Interface edits in a minibinder designed against O-acetyl-ADP-ribose deacetylase

The target was O-acetyl-ADP-ribose deacetylase from Ignavibacteria, possibly a single domain of the protein.

Target sequence: MLQTNINNSIIKIIIDDLTNLETEAIVFYAQSDLKLGSGFGNAIAIRGGASIQDELNTFNPISVTEAVITGAGDLKAGYIVHAVGPRFQEPKSDKKLAKTMHSVLKLADEKGIKRIAFPPMGTGFYGIPLDTSAQIMLNAISDYLSNKNNFSEVLICTMDNREYSAFEKNWLVKEKV

Starting binder sequence: KIVRIEKDLKGLSKSEAVEEIREKFLNMLKEHGIDVQSEEGQEIYMSLKKKFDEAMENKDDKLIFEKEVEN

Predicted starting complex, target first:
């Protein structure tokens, strides 16, 4: 398990089930229409209950790079940050993912969330290469935690060794600012 | 019109399957003249993703995706 401090905050990479984490907030990589859909979204709906989608239905659709916060229903987390990152083949996806990361961190920080967990963002069907996602996410988190904030812990929660290794590989390339 | 993707999943990791399905999807859209960045292209892709997620949950040996499209 890889971890380090940035100021008063811990950043950590783990292998676990994001929907089962005991943290304050988990991040969900959402679509603009805020429908939970299938896969991980379906896992959230099943484990968290109908209240999450019911709350999402009170929002208007949001744009790529934007996020909203809901309660987490029956999940162990207190909140879900639903972040609309770049779609498959989205123009300027690297910049948009970085902006999405900042939007999530800023929104959570302003909500008073001190412990937050991210999945690998924009990967898989969304098409951002895992190493690229790892670089963007680690840079965005490091940059945010290097400035005034209220986070005590930021987790990157991977599902397996393949994902974990991508973040581990990019962990020590912090020489760039 | 009906667009179709079929892929044998047996012996593939999830990540390998996703890569091959993304390539098949782009080729299929090109063949039908559908812009991947259009609303239609994105809706087809998210339908494909849903079908793939279901196939993985069910441990199916093969993905079969068909969707009626306006183009």
């Amino acid at each position: 398990m890889l971890q380090t401090n940035i100021n008063n905050s811990i950043i950590k990479i783990i292998i676990d089930d994001l929907t089962n984490l005991e943290t304050e907030a988990i991040v969900f990589y959402a679509q603009s229409d805020l429908k939970l859909g299938s896969g991980f979204g379906n896992a959230i709906a099943i484990r968290g209950g109908a209240s999450i989608q019911d709350e999402l239905n009170t929002f208007n659709p949001i744009s790529v790079t934007e996020a909203v916060i809901t309660g987490a229903g029956d999940l162990k987390a207190g909140y879900i940050v639903h972040a609309v990152g770049p779609r498959f083949q989205e123009p300027k996806s690297d910049k948009k993912l970085a902006k999405t990361m900042h939007s999530v961190l800023k929104l959570a920080d302003e909500k008073g969330i001190k412990r937050i967990a991210f999945p690998p963002m924009g990967t898989g069907f969304y098409g951002i290469p895992l190493d690229t996602s790892a670089q963007i996410m680690l840079n965005a988190i490091s940059d945010y935690l290097s400035n005034k904030n209220n986070f005590s812990e930021v987790l990157i929660c991977t599902m397996d060794n393949r994902e974990y290794s991508a973040f581990e590989k990019n962990w020590l390339v912090k020489e760039k600012v | 019109k009906i667009v179709r993707i079929e892929k044998d999943l047996k012996g593939l990791s999830k990540s390998e399957a996703v890569e091959e399905i993304r390539e098949k999807f782009l080729n299929m859209l090109k063949e039908h003249g559908i812009d991947v960045q259009s609303e239609e292209g994105q809706e087809i892709y998210m339908s494909l993703k849903k079908k793939f997620d279901e196939a993985m949950e069910n441990k199916d040996d093969k993905l079969i995706f068909e969707k009626e499209v306006e183009n």

All structures and binding outcomes below are computational predictions, and none was measured.

1. The mutant V36I+K49R+D53P was predicted to bind far worse than the starting design, which remained the baseline. It could not be placed reliably on the target. In the baseline, binder V36 lay against target F88 and Q89, K49 against target F125, and D53 hydrogen-bonded to target S38 and the G39 backbone. Proline cannot supply those bonds and tends to disrupt helices, making D53P a plausible cause.

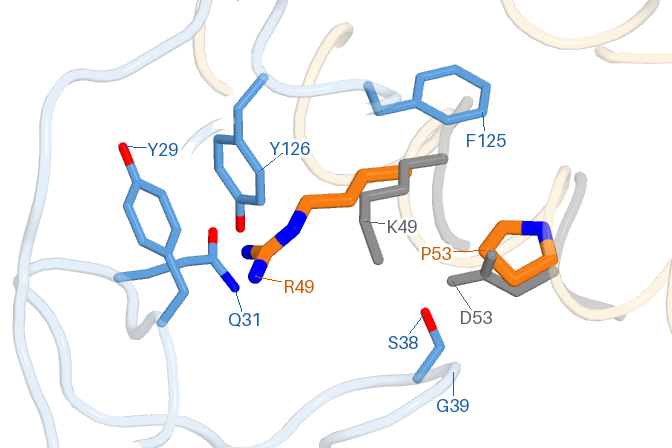
K49R and D53P overlaid on the baseline pose near target S38, G39 and F125, with old side chains gray, new ones orange and target residues blue. These views use one predicted model apiece and draw its polar contacts as dashes; the description keeps to bonds found in a majority of the models.

2. R22T+L26Y+D53A was computed to be strongly unfavorable, gave no dependable binding geometry and was discarded. Binder R22 had reached target F88, F125 and G127 and hydrogen-bonded to the G124 backbone, while binder L26 met target F88 and Q89. Threonine has much less reach than arginine, tyrosine needs more room than leucine, and alanine lacks the carboxylate of D53. Any of these could have contributed.

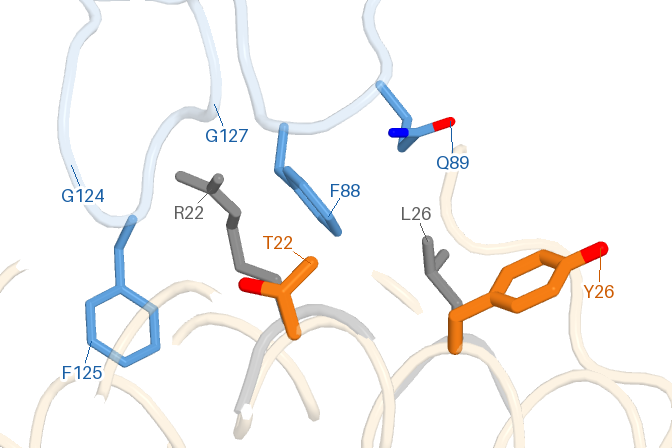
R22T and L26Y overlaid on the baseline pose near target F88, Q89, G124, F125 and G127.

3. With Y45P+K49R+F52Y, predicted binding was far worse, and the baseline stood. No reliable complex emerged. All three original residues, in the binder's second helix, had contacted target F125, and Y45 also touched target F88 and hydrogen-bonded to the F125 backbone. Proline probably both removed that aromatic surface and distorted the helix.

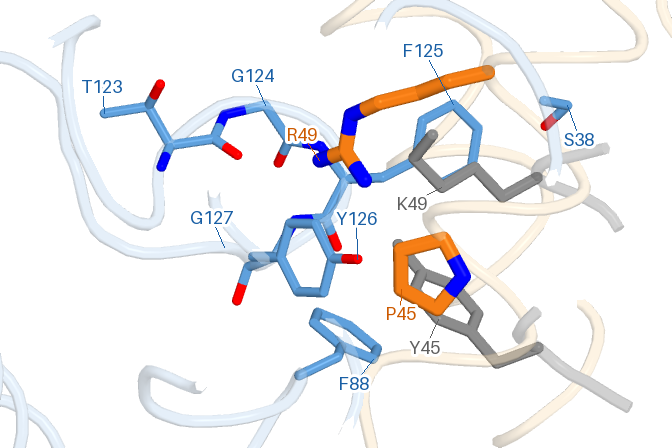
K49R and Y45P overlaid on the baseline pose near target F88, F125 and Y126.

4. The mutant I21P+L26D+Q42N was also predicted to bind far worse and was dropped, its position on the target uncertain. It put a proline in the first helix where I21 had met target F125, and a charge where L26 had covered target F88. Binder Q42 had rested against target R87 and hydrogen-bonded to the F88 backbone, a distance the shorter asparagine might not span.

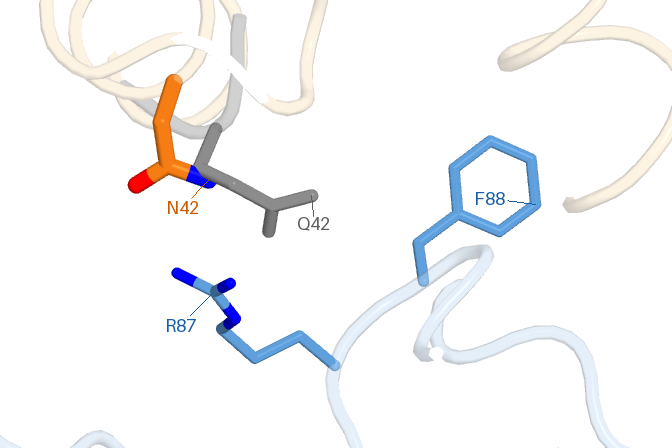
Q42N overlaid on the baseline pose near target R87 and F88.

5. K14N+Y45L+F52L was computed to be highly unfavorable and was not kept. Binder position 14 stayed out of the interface. Both leucines still touched target F125, and L45 also touched target F88, but the hydrogen bond of Y45 was gone. Binder Q37 gained a bond to the target Q89 backbone and L48 gained contact with F125, while V36, M46 and D53 lost interactions with target F88, Y126 and G39, respectively. Leucine may fit against the target's rings less well than a broad aromatic side chain.

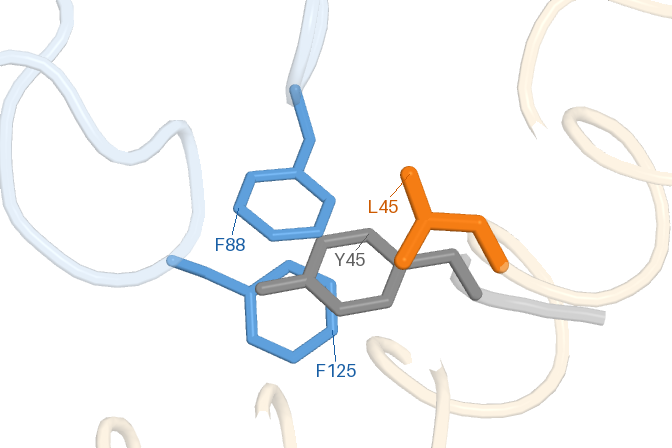
Y45L beside target F88 and F125.

6. Predicted binding was far worse for I21L+V36R+L48M, which yielded no trustworthy complex and was set aside. Binder I21 had contacted target F125, and L48 had only grazed it; both edits kept hydrophobic character but altered shape. The largest chemical change was V36R, which put a long, charged side chain in the binder loop beside target F88 and Q89, a site that may prefer a compact nonpolar group.

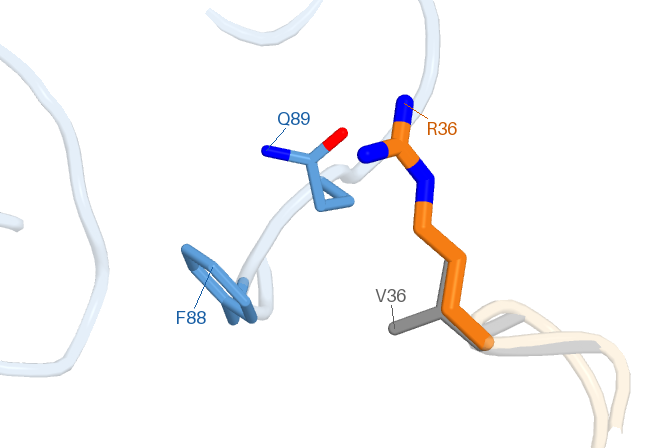
V36R overlaid on the baseline pose near target F88 and Q89.

7. The mutant R22H+Q37N+Y45F was predicted to bind better and became the baseline. Binder H22 kept the contacts with target F88 and F125, gave up G127, and hydrogen-bonded to the backbone of F125 instead of G124. Binder F45 lost the tyrosine's bond to that same F125 backbone but added contact with target Y126, and N37 still met target P91. Elsewhere, binder L48 engaged target F125 and K49 reached Y126, while V18 lost target G124 and D53 lost its bond to G39. Histidine may have taken over the polar role of Y45, leaving phenylalanine to fit among the target's rings, although no edit was tested alone.

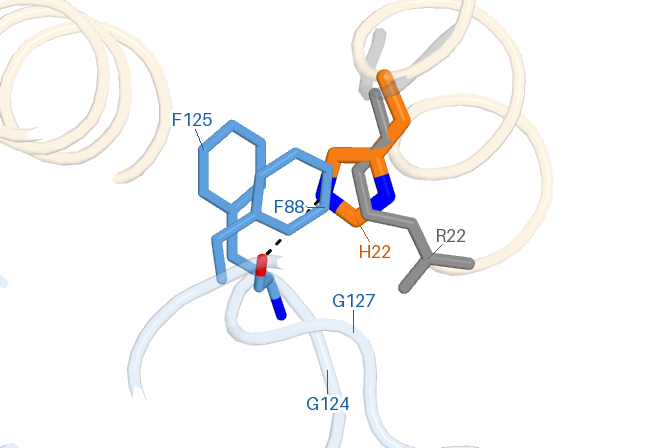
R22H beside target F88, G124, F125 and G127.

8. H22M+L26V+M46K was computed to be strongly unfavorable, with no well-defined placement, so the baseline was unchanged. Methionine could not reproduce the side-chain hydrogen bonding of histidine at the target F125 backbone, and valine offered less reach than L26 toward target F88 and Q89. Lysine brought a charge where binder M46 had lain against target Q31 and Y126. The individual costs could not be separated.

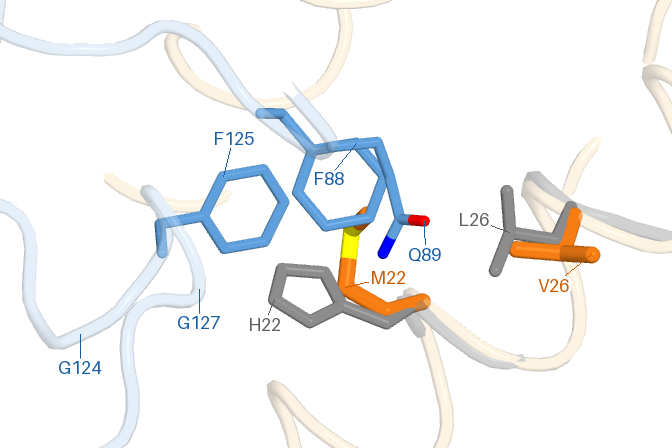
H22M and L26V overlaid on the baseline pose near target F88, Q89, G124 and F125.

9. For V18I+E40K+M46L the prediction was better binding, and all three edits passed into the baseline. The larger I18 in the binder's first helix kept target F125 and regained contact with G124, plausibly filling space that valine had left. Binder L46 retained target Q31 but no longer reached Y126. Binder position 40 had no lasting target contact as either glutamate or lysine, so the contacts reveal no role for that charge reversal.

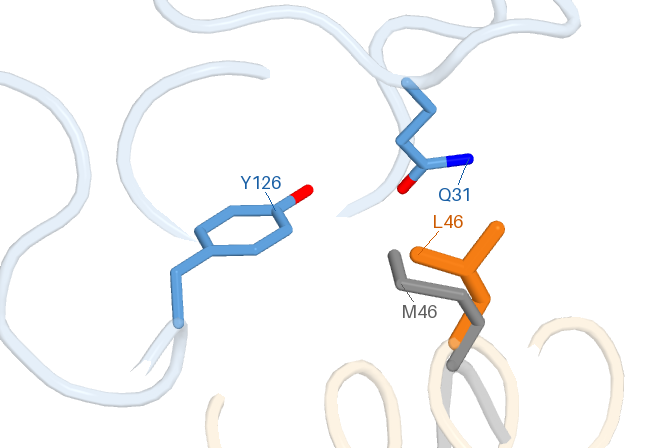
M46L beside target Q31 and Y126.

10. The mutant V36L+N37E+F52Y was predicted to bind worse and was not carried forward. Binder L36 and Y52 kept the partners of the residues they replaced. In the current baseline, binder N37 hydrogen-bonded to the target Q89 backbone; E37 lost this bond while still touching target P91. Binder Q42 also lost its bond to the target F88 backbone. Weaker anchoring along this target loop may explain the decline.

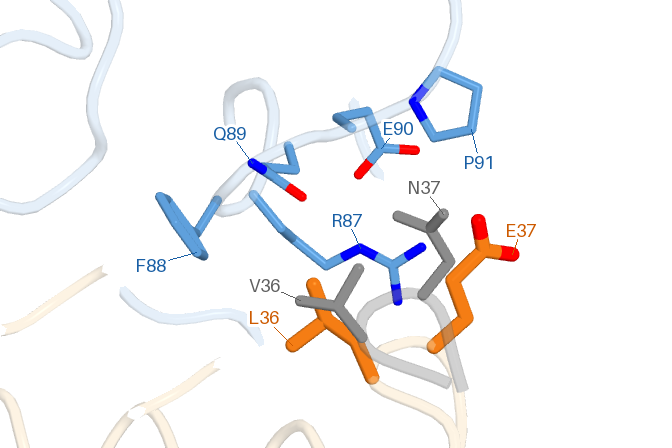
N37E and V36L beside the target segment from R87 to P91.

11. F25Y+Q42F+F52L was computed to be highly unfavorable and was rejected, with no reliable arrangement of the two chains. Tyrosine added a hydroxyl where binder F25 had met target F88, and leucine removed the ring that binder F52 had presented to target F125. Phenylalanine at binder position 42 had no side-chain group to bond with the target F88 backbone, a likely further cost.

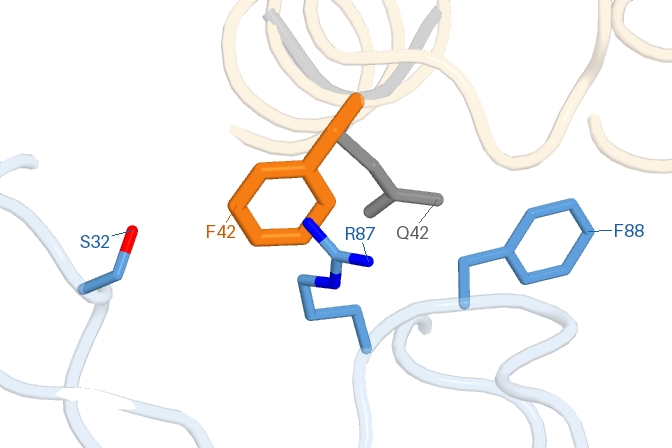
Q42F overlaid on the baseline pose near target S32, R87 and F88.

12. Binding was predicted to be worse with S15D+H22N+K50D, and the baseline was retained. Binder D15 formed a salt bridge with target R162, which serine had only brushed, and D50 added a hydrogen bond to target S38. Binder N22 preserved the contacts of histidine, including the bond to the target F125 backbone. These contacts do not explain the outcome; the loss of the histidine ring or the cost of desolvating new carboxylates may have outweighed the gains.

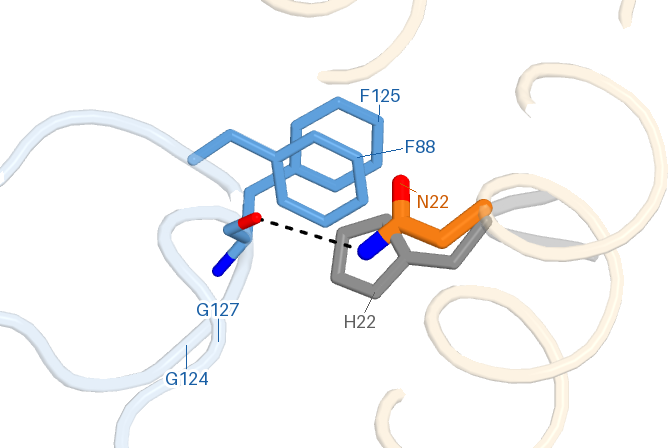
H22N beside target F88, G124, F125 and G127.

13. The mutant E39N+Q42F+D53E was predicted to bind far worse and was discarded. Binder E39 had formed a salt bridge with target R87, whereas N39 made no persistent contact. Binder F42 still touched R87 but lost the bond to the target F88 backbone, and N37 came away from target Q89 and P91. The longer E53 left target S38 and G39 and only skimmed G41. Polar anchors were thus lost at both ends of the second helix, probably accounting for the large drop.

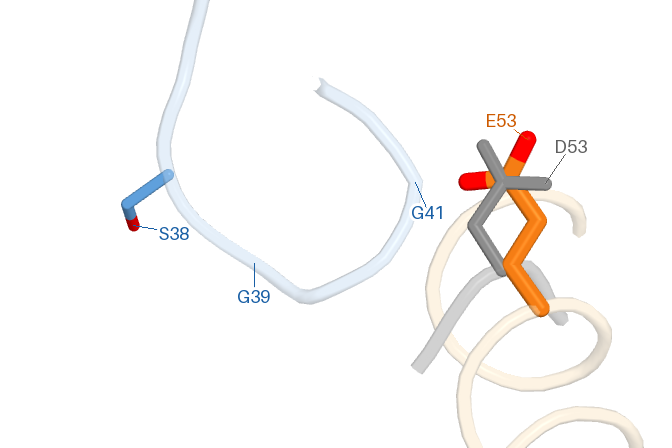
D53E beside target S38, G39 and G41.

14. S15G+N37H+Q42S was computed to be strongly unfavorable, left the binding geometry uncertain and was not adopted. Binder S15 had had little contact with target R162, but glycine can destabilize a helix. The other edits replaced the amides that bonded to the backbones of target Q89 and F88. Histidine may have had the wrong geometry for the former, and serine too little reach for the latter.

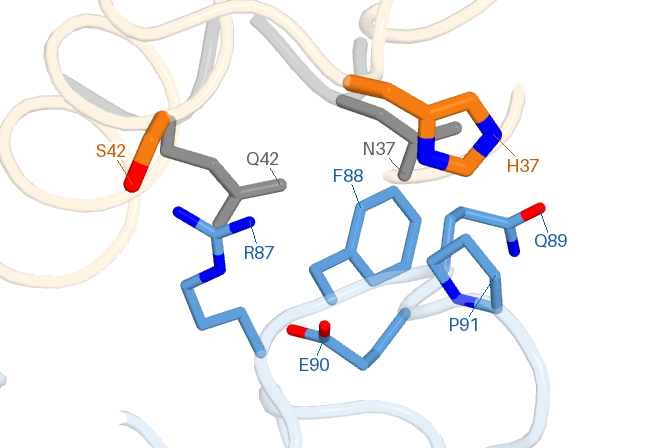
N37H and Q42S overlaid on the baseline pose near target R87 to P91.

15. For E39Q+L48H+D53N, predicted binding was far worse, and the baseline held. The mutant had no credible placement on the target. The two amides kept the size of the original acids but removed their charge, ruling out the salt bridge to target R87 and possibly weakening the bond to target S38. L48H also introduced a polar ring beside the hydrophobic target F125.

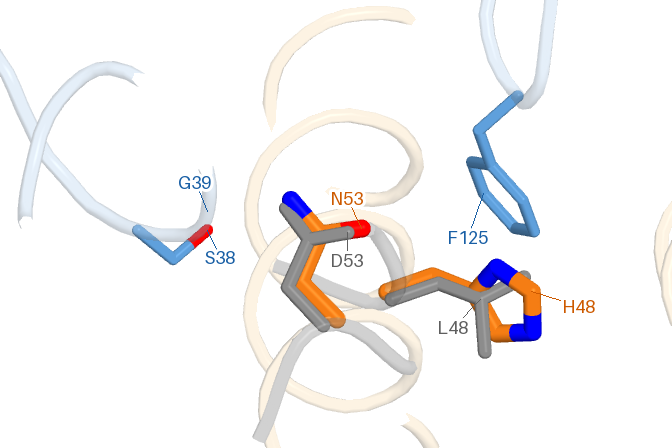
D53N and L48H overlaid on the baseline pose near target S38, G39 and F125.

16. The mutant E39D+F45Y+L46V was predicted to bind far worse and was dropped. Binder D39 kept the negative charge but lost the salt bridge to target R87, suggesting that length mattered too. The restored Y45 touched target F125 but not F88 or Y126; its hydroxyl may have been less suitable with histidine at binder position 22. The smaller V46 lost target Q31 and made only slight contact with S38.

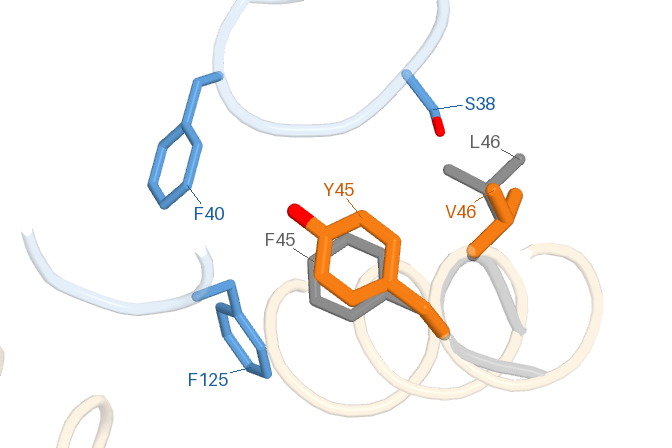
F45Y and L46V near target S38, F40 and F125, with the baseline binder overlaid on the mutant's pose.

17. H22R+F45L+K62E was computed to be highly unfavorable, produced no dependable complex and was not kept. Binder K62, on a strand, had made no lasting target contact. The other edits removed the rings of H22 and F45, both of which had contacted target F88 and F125. Arginine had been accommodated in the starting design, but alongside Y45, which suggests that these positions depend on each other.

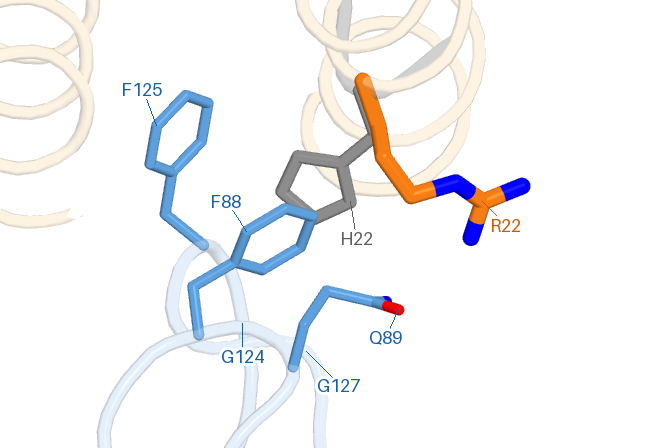
H22R overlaid on the baseline pose near target F88, Q89, G124, F125 and G127.

The best design was mutant 9, which carried V18I+R22H+Q37N+E40K+Y45F+M46L and was predicted to bind far better than the starting design, with a confidently modelled interface.

Final binder sequence: KIVRIEKDLKGLSKSEAIEEIHEKFLNMLKEHGIDVNSEKGQEIFLSLKKKFDEAMENKDDKLIFEKEVEN

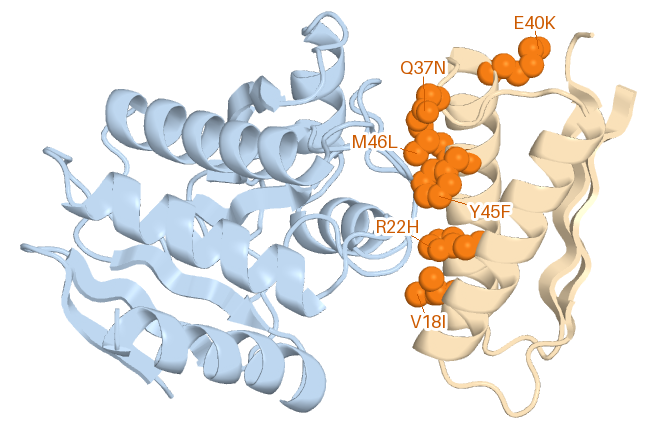
The final complex, with the target pale blue, the binder pale orange and side chains that differ from the start shown as orange spheres.

The predictions favored a largely hydrophobic surface around two target loop residues, F88 and F125. Binder I18, I21, L48, F52 and K49 surrounded F125, while F25, L26 and V36 covered F88. Binder H22 and F45 contacted both, and the favored pairing was a hydrogen-bonding ring at 22 with a nonpolar ring at 45. Binder L46 added contact with target Q31.

Around this core, the predictions favored polar side chains of particular lengths: asparagine at binder position 37 for the target Q89 backbone, glutamate at 39 for R87, glutamine at 42 for the F88 backbone and aspartate at 53 for S38. They disfavored mutants with helical prolines, new charges beside the hydrophobic core, leucine in place of the aromatics at 45 or 52, or shortened or neutralized polar anchors, and extra polar bonds at the rim did not ensure a gain. Because edits were always made together, these preferences for individual positions remain inferences.